The starting design is a helical minibinder of 94 residues that lays its second and third helices against Mini-ribonuclease 3 from the Terrabacteria group. Every structure and every change in binding described here is computed by a predictive model, not measured.

Target sequence: MIDPHRLSGADLAFIGDAYYELKIRHYLLSKGITNLQKLHDYSVKYVSRTAQHFIINKIFDDLNPEEIRIFKRGRNYQYKTKTDDYINASGFEAVIGYLYLQENFERLDSIISKAIMIIEGNNNE

Starting design: FEELARRMERVFRRIDRADPDPEGREALRDYADDDFRRLGRLWDFVERLGEEDGGPDTRPLRDRVEQLMRELIEAAEEMLAELEREKRERERRQ

The predicted pose of the binder on its target:
């Protein structure tokens, strides 16, 4: 099992970015093949920096102490020209990458499912 | 991974030969190509982690990438079947 403490927050966010977007795009594909023209537009609603920032603010209290530490490592906090959306999205992605590298796929998929529900529920509130 | 990559290349060739519905074909190719590139990046990263002497067993991580690749290939094949069905319907109307 990989020790994620040997990886930078950027490495964790790199993994998380790739994994999260794949899962979202595969989710959208499973909902309806006939919406190919809209798949890109729909994915942005879930994977944009703004969306990820919104998601992490809603699930933060559900994170355990280790996930919170990883979130803080993943924030690109030192870049003064970056927005809060970018910084917090990077933290969210780092948590995803951490859970993947820990092989905690049940927690990983649970977090991604919560993210989907939050985005879709936001339209109904 | 190499075997699944060859399967995806065959799917790309089929997409290129599909009926000239440019919006459907282009969207399918763009979607599959984007995901294939992401899978490749993830695979390369995980493979490098497993190259260290005494390093961790990365087989579960690699298996997860291959599962995602199979899902992408299956989805692309389903979309191709839909494009071929649309072609047959157009030919019947002519």
């Amino acid at each position: 099992m990989i020790d994620p403490h040997r990886l930078s927050g950027a490495d964790l966010a790199f993994i998380g970015d790739a994994y999260y977007e794949l899962k979202i795009r595969h989710y959208l594909l499973s909902k309806g093949i006939t919406n190919l023209q809209k798949l890109h537009d729909y994915s942005v609603k879930y994977v944009s920096r703004t969306a990820q920032h919104f998601i992490i603010n809603k699930i933060f209290d559900d994170l355990n102490p280790e996930e919170i530490r990883i979130f803080k490592r993943g924030r690109n906090y030192q870049y003064k020209t970056k927005t809060d959306d970018y910084i917090n999205a990077s933290g969210f992605e780092a948590v995803i990458g951490y859970l993947y590298l820990q092989e905690n796929f049940e927690r990983l998929d649970s977090i991604i499912s919560k993210a989907i529900m939050i985005i879709e529920g936001n339209n109904n509130e | 991974f190499e075997e699944l990559a060859r399967r995806m290349e065959r799917v790309f060739r089929r997409i290129d030969r599909a009926d000239p519905d440019p919006e459907g074909r282009e969207a399918l190719r763009d979607y599959a190509d984007d995901d294939f590139r992401r899978l490749g990046r993830l695979w390369d990263f995980v493979e490098r982690l497993g190259e260290e002497d005494g390093g961790p067993d990365t087989r579960p991580l690699r298996d997860r990438v291959e599962q995602l690749m199979r899902e992408l290939i299956e989805a692309a094949e389903e979309m191709l079947a839909e494009l071929e069905r649309e072609k047959r319907e157009r030919e019947r109307r002519q």

Along binder helix 2, Y31 rests on target R25, L29 and L39, while D34 and D35 form salt bridges with target R25. Binder R38 pairs with target E21, L42 lies against target I15, and F45 covers target D11, F14 and I15. From helix 3, L61 and R64 meet the surface around target Y100, L68 sits on target Y19, K23 and H26, and M79 reaches target L29, I33 and L36.

Each variant is made from the best design so far, called the template, and compared with it. Residues belong to the binder unless marked as the target's.

## Variant 1

Q: What do Y31L and F45Y, both in helix 2, do to the starting design?

A: Predicted affinity falls sharply, and the variant cannot be placed reliably on the target. Leucine removes the ring that lay on target R25, L29 and L39, while tyrosine adds a hydroxyl near the nonpolar target F14 and I15. Either could be responsible.

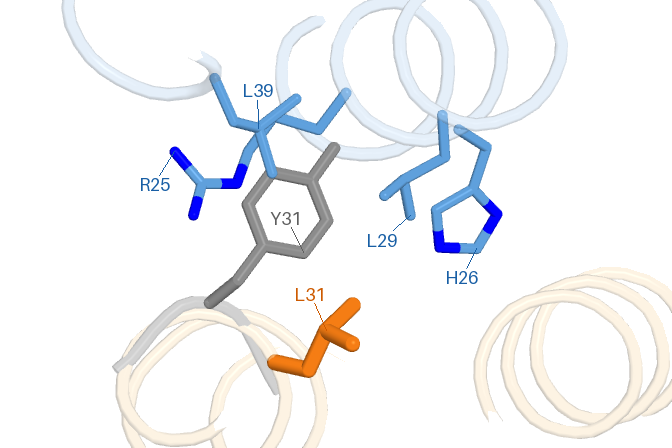
Y31L beside target R25, H26, L29 and L39, with the old side chain in gray, the new one in orange and target residues in blue. In every panel, a dashed line is a polar contact in that particular model; the text follows the consensus of the predictions, so the two can differ.

## Variant 2

Q: How does F45Y fare alongside L72I in helix 3?

A: It comes out far behind in the prediction. The binder shifts, and Y45 only grazes target L7 and D11, giving up phenylalanine's packing on target F14 and I15. Position 72 stays marginal, while A27 leaves target L36 and R38 leaves target L22. The hydroxyl may fit poorly, though its effect is not isolated.

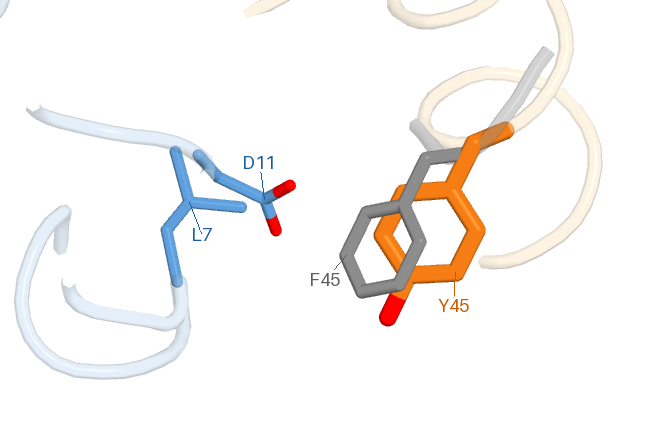
F45Y near target L7 and D11, with the old binder laid onto the new pose.

## Variant 3

Q: What follows from D34E, F45L and L72M?

A: Predicted binding is greatly reduced, with no dependable pose to inspect. Glutamate lengthens the acid paired with target R25, and methionine alters a light contact with target H26. Leucine keeps position 45 hydrophobic but may cover target F14 and I15 less well than a flat ring.

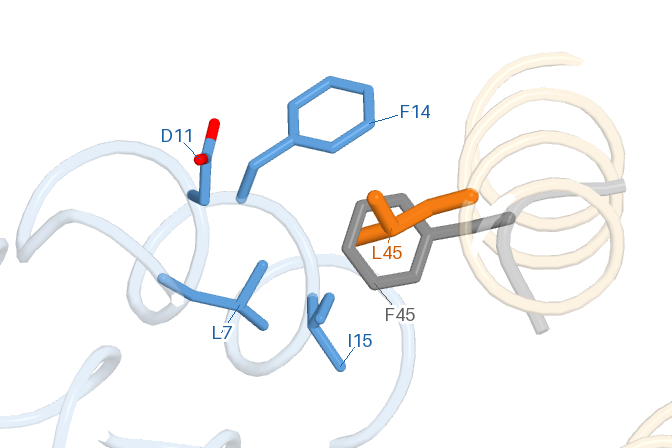
F45L with target L7, D11, F14 and I15.

## Variant 4

Q: How does the calculation treat R38S, F45L, E52H and L68V?

A: It strongly disfavors them and leaves the pose uncertain. Serine cannot keep the salt bridge to target E21, and positions 45 and 68 both lose bulk where they met the target. Lost packing is a plausible cause; E52, in the loop, had no stable contact.

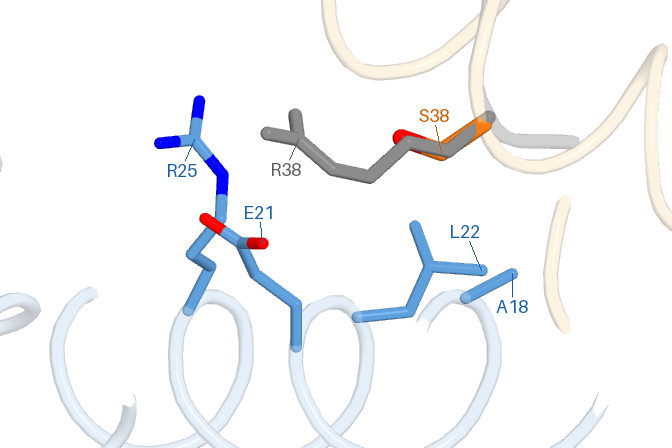
R38S near target A18, E21, L22 and R25, with the variant laid onto the earlier pose.

## Variant 5

Q: What happens with E23R, G24D and Y31F in helix 2, plus G55A in the loop?

A: Predicted affinity rises, and this variant becomes the template. F31 keeps the packing on target R25, L29 and L39, so the tyrosine hydroxyl appears dispensable. A27 gains contact with target Q37, although D34 loses its salt bridge to target R25. R23, D24 and A55 touch the target little or not at all, and the contacts do not clearly explain the gain.

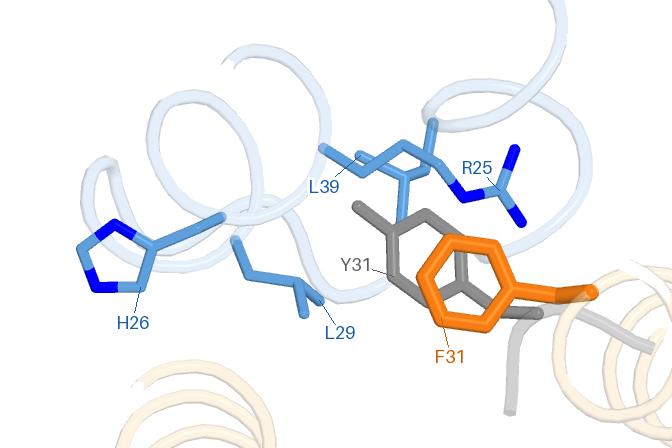
Y31F against target R25, H26, L29 and L39.

## Variant 6

Q: Where do R38A, R41I and L68W leave the design?

A: It scores far below the template and has no trustworthy pose. Alanine removes the charge paired with target E21, and isoleucine replaces an arginine that leaned on target F14. Tryptophan may be too large for leucine's place against target Y19, L22 and K23.

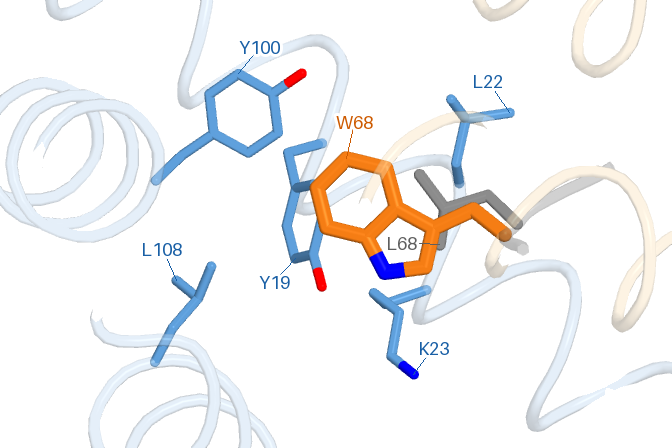
L68W among target Y19, L22, K23, Y100 and L108, with the variant laid onto the earlier pose.

## Variant 7

Q: What is the effect of E51R in helix 2 and L83A in helix 3?

A: Predicted binding is reduced. Neither position holds a steady contact with the target before or after, so the contacts offer no explanation.

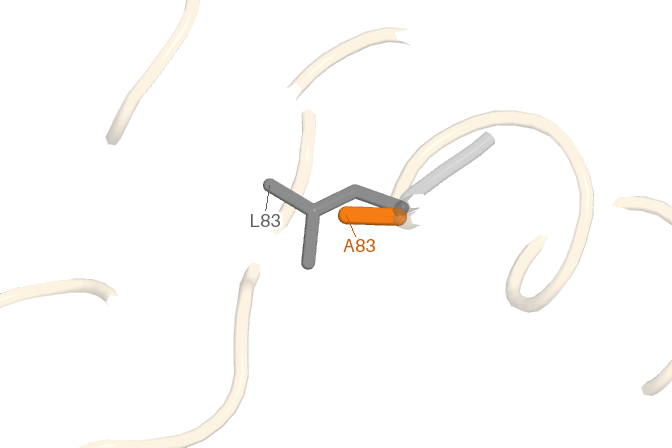
L83A, with the old binder laid onto the new pose and no target residue close enough to draw.

## Variant 8

Q: How do D24N, R38Y and R41A, all in helix 2, compare with the template?

A: They come out ahead in the prediction, and all are carried forward. R38 paired with target E21 but also sat near the positive target R25. Tyrosine keeps the packing on target E21 and L22, extends it to target A18 and removes that repulsion, which may outweigh the lost salt bridge. A41 still meets target F14 and N24 has no stable contact, but either could share the credit.

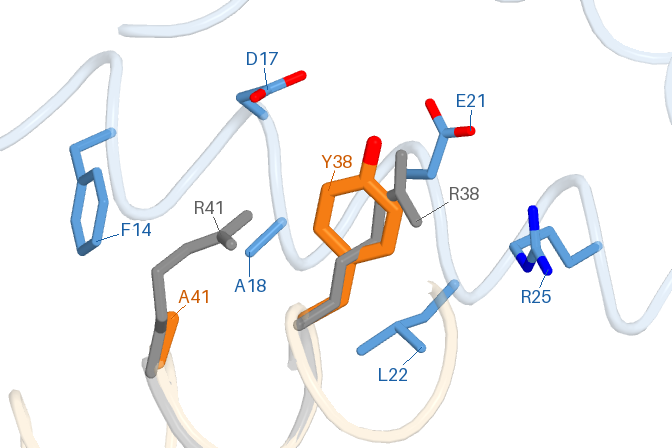
R38Y and R41A with target F14, D17, A18, E21, L22 and R25.

## Variant 9

Q: What do A76T and M79V do in helix 3?

A: Predicted binding is improved, making this the new template. M79 lay on target T34 and L36; the shorter valine only brushes target L29 and L36, and T76 just reaches target L29. In helix 2, R23 now meets target Q37, and N24 hydrogen-bonds to it and rests on target L36, which A27 and L28 relinquish. A smaller residue at 79 may let this end settle differently.

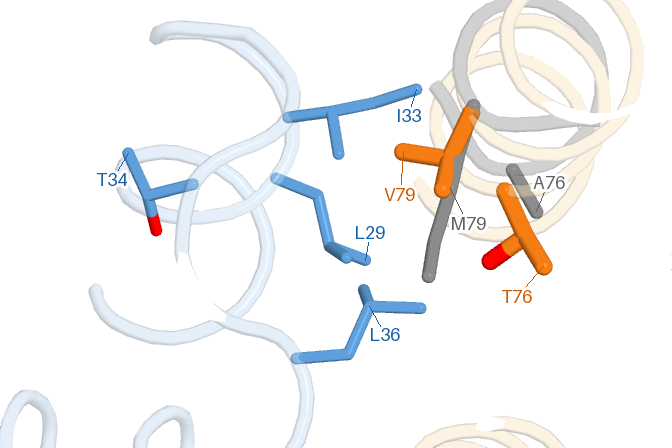
M79V and A76T near target L29, I33, T34 and L36.

## Variant 10

Q: What if Y38R and V79M bring back the starting residues at those positions?

A: Predicted affinity falls steeply. Arginine regains the salt bridge to target E21, but loses target A18 and again approaches the like charge of target R25. Methionine packs against target L29 and L36, while L72 loses its hold on target L22 and R25. A restored salt bridge thus need not mean a better predicted interface.

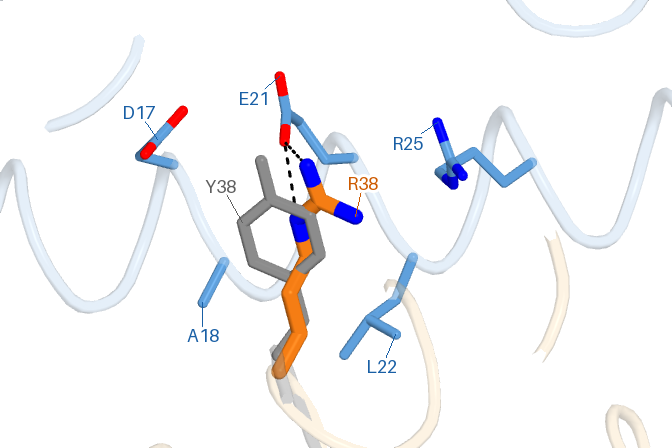
Y38R beside target D17, A18, E21, L22 and R25.

## Variant 11

Q: How does the template respond to D53Y in the loop and R64M in helix 3?

A: The pair is heavily disfavored by the calculation, and no reliable pose emerges. D53 had no steady partner, whereas R64 hydrogen-bonded to target Y19, paired with target D109 and lay along target Y100 and F105. Methionine can supply packing but cannot replace those polar links, making R64M the likelier cause.

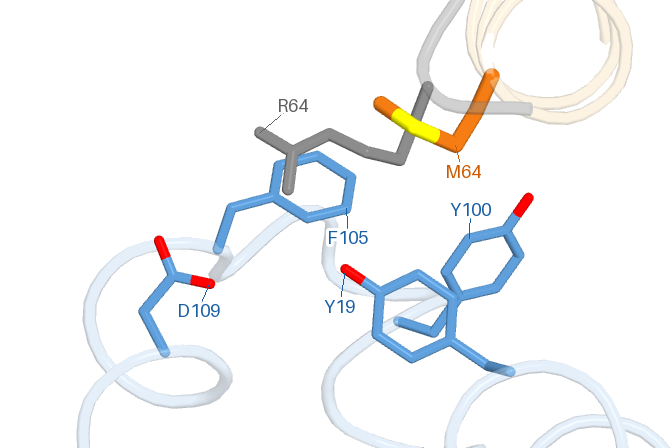
R64M with target Y19, Y100, F105 and D109.

## Variant 12

Q: What comes of combining L28Y, A41R, L42I and L61F?

A: The variant scores well below the template, by a large margin, and its placement is uncertain. Positions 28 and 41 had only light contacts. L42 fitted against target I15 and Y100, and L61 against target Y100 and L101, so altered branching or added bulk may disturb a close fit there.

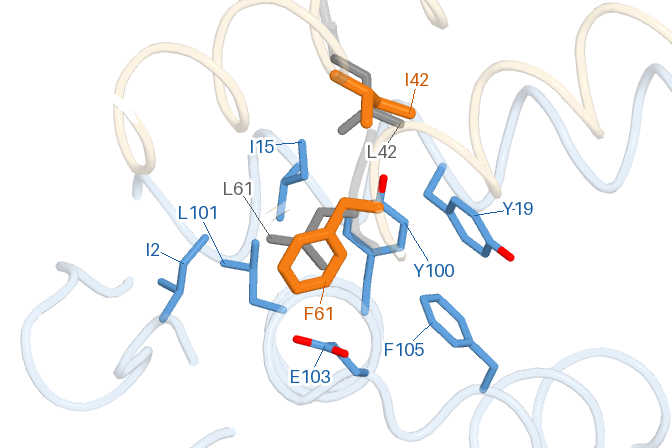
L61F and L42I among target I2, I15, Y19, Y100, L101, E103 and F105.

## Variant 13

Q: What is predicted for F31Y, D35N, V46I and V79M?

A: They come out behind in the prediction. Y31 and I46 keep their predecessors' contacts, but neutral N35 offers target R25 a hydrogen bond in place of a salt bridge. M79 settles on target L36, while R23 and N24 lose their links to target Q37. Both the missing charge and this rearrangement could contribute.

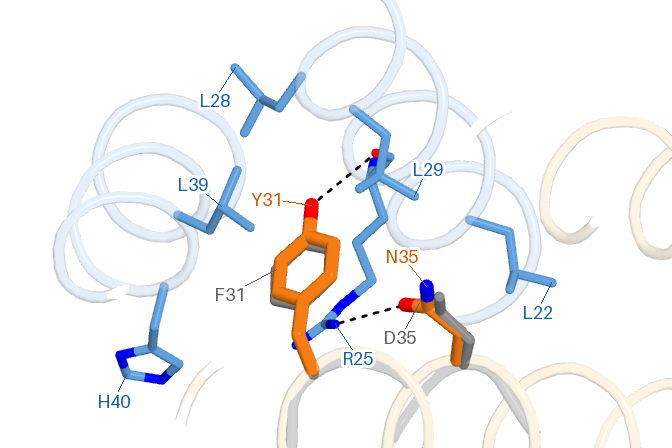
F31Y and D35N with target L22, R25, L28, L29, L39 and H40.

## Variant 14

Q: How do A41R, L42V and F45Y behave together in helix 2?

A: Predicted binding is much reduced, and the pose is unresolved. L42 and F45 both lay on target I15, so shortening one and adding a hydroxyl to the other may spoil a shared hydrophobic patch. Arginine at 41 was accommodated in earlier templates and seems a weaker suspect.

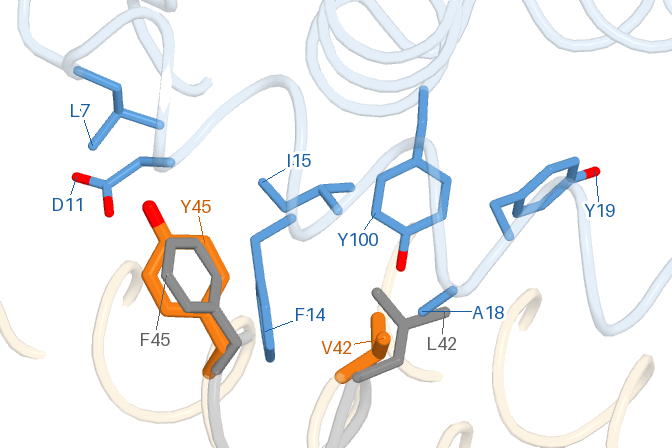
L42V and F45Y near target D11, F14, I15 and Y100, with the variant laid onto the earlier pose.

## Variant 15

Q: What about the larger side chains of A27I and V65L?

A: Predicted affinity falls. Position 27 moves its contact from target Q37 to target L36, and L65 packs against target Y100, which valine only skimmed. Meanwhile N24 loses its hydrogen bond to target Q37, and L83 leaves target L36. The added bulk may displace more useful contacts than it creates.

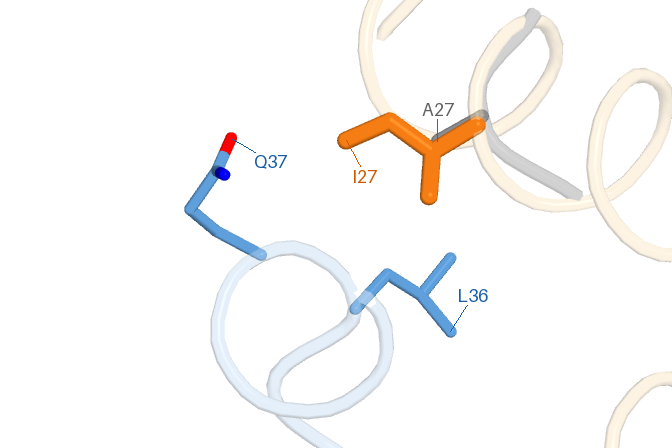
A27I beside target L36 and Q37.

## Variant 16

Q: Where does a variant with N24D, Y38R, L72A and V79M stand?

A: It scores below the template. D24 keeps the hydrogen bond to target Q37, but R38 again lies near target R25, and A72 gives up leucine's packing on target L22, R25 and H26. M79 rests on target L29 and L36. New hydrogen bonds from D35 and E71 to target H26 might explain why the drop is smaller than with Y38R and V79M alone.

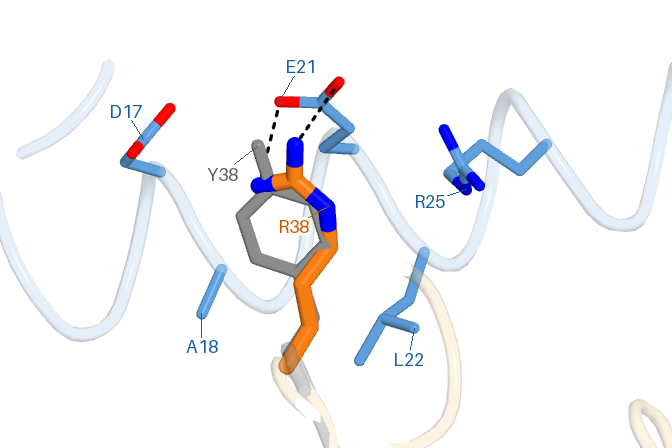
Y38R with target D17, A18, E21, L22 and R25.

## Variant 17

Q: What results from L28I, Y38T and E71M?

A: The calculation disfavors them. I28 gains packing on target L36, and M71 stays on target H26. Threonine still meets target A18 and L22 but no longer covers target E21, suggesting that tyrosine's reach matters as well as its neutrality. Elsewhere, D34 loses its salt bridge to target R25, R23 leaves target Q37 and N24 leaves target L36.

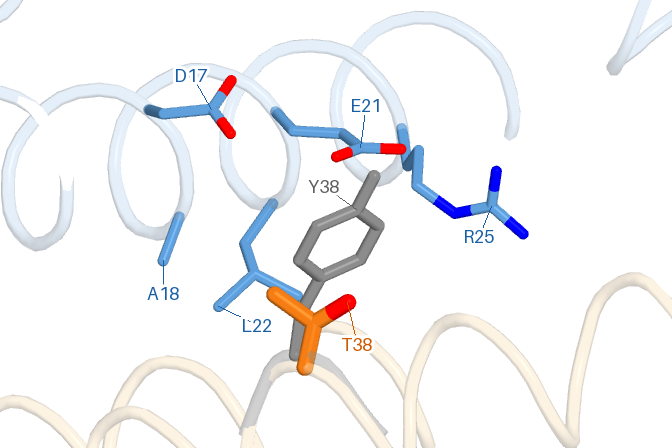
Y38T against target D17, A18, E21, L22 and R25.

## The resulting design

Variant 9 is the best overall, with predicted binding far above that of the start. Relative to the starting design, it carries E23R, G24N, Y31F, R38Y, R41A, G55A, A76T and M79V.

Final design: FEELARRMERVFRRIDRADPDPRNREALRDFADDDFRYLGALWDFVERLGEEDGAPDTRPLRDRVEQLMRELIEATEEVLAELEREKRERERRQ

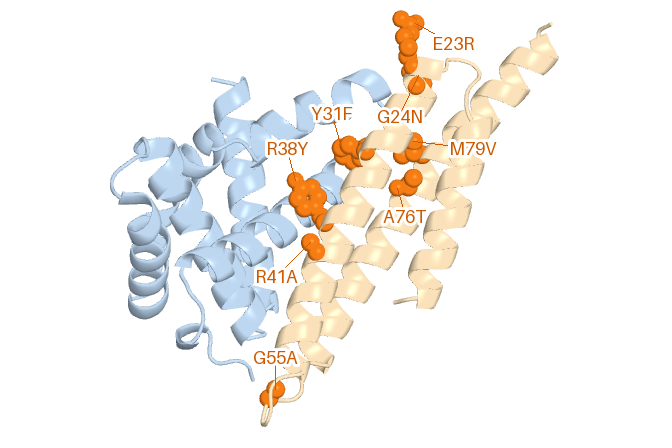
The final complex, with the target in pale blue, the binder in pale orange and side chains that differ from the start as orange spheres.

## What this target asks of a binder

Because mutations always came in groups, preferences at single positions are inferences. In helix 2, the predictions favor a stripe of aromatic and aliphatic side chains: phenylalanine at 31 on target R25, L29 and L39, tyrosine at 38 over target A18, E21 and L22, and leucine at 42 with phenylalanine at 45 around target I15. In helix 3, they favor keeping leucine at 61 against target Y100, at 68 against target Y19 and at 72 against target L22.

The favored polar partners are aspartates at 34 and 35 for target R25, arginine at 64 for target Y19 and D109, and asparagine at 24 for target Q37. Small residues at 27 and 79 appear to suit the end near target L36.

The predictions argue against replacing F45 with tyrosine or leucine, putting arginine or a short side chain at 38, removing the charge at 35 or 64, and reshaping the leucines at 42, 61 and 68.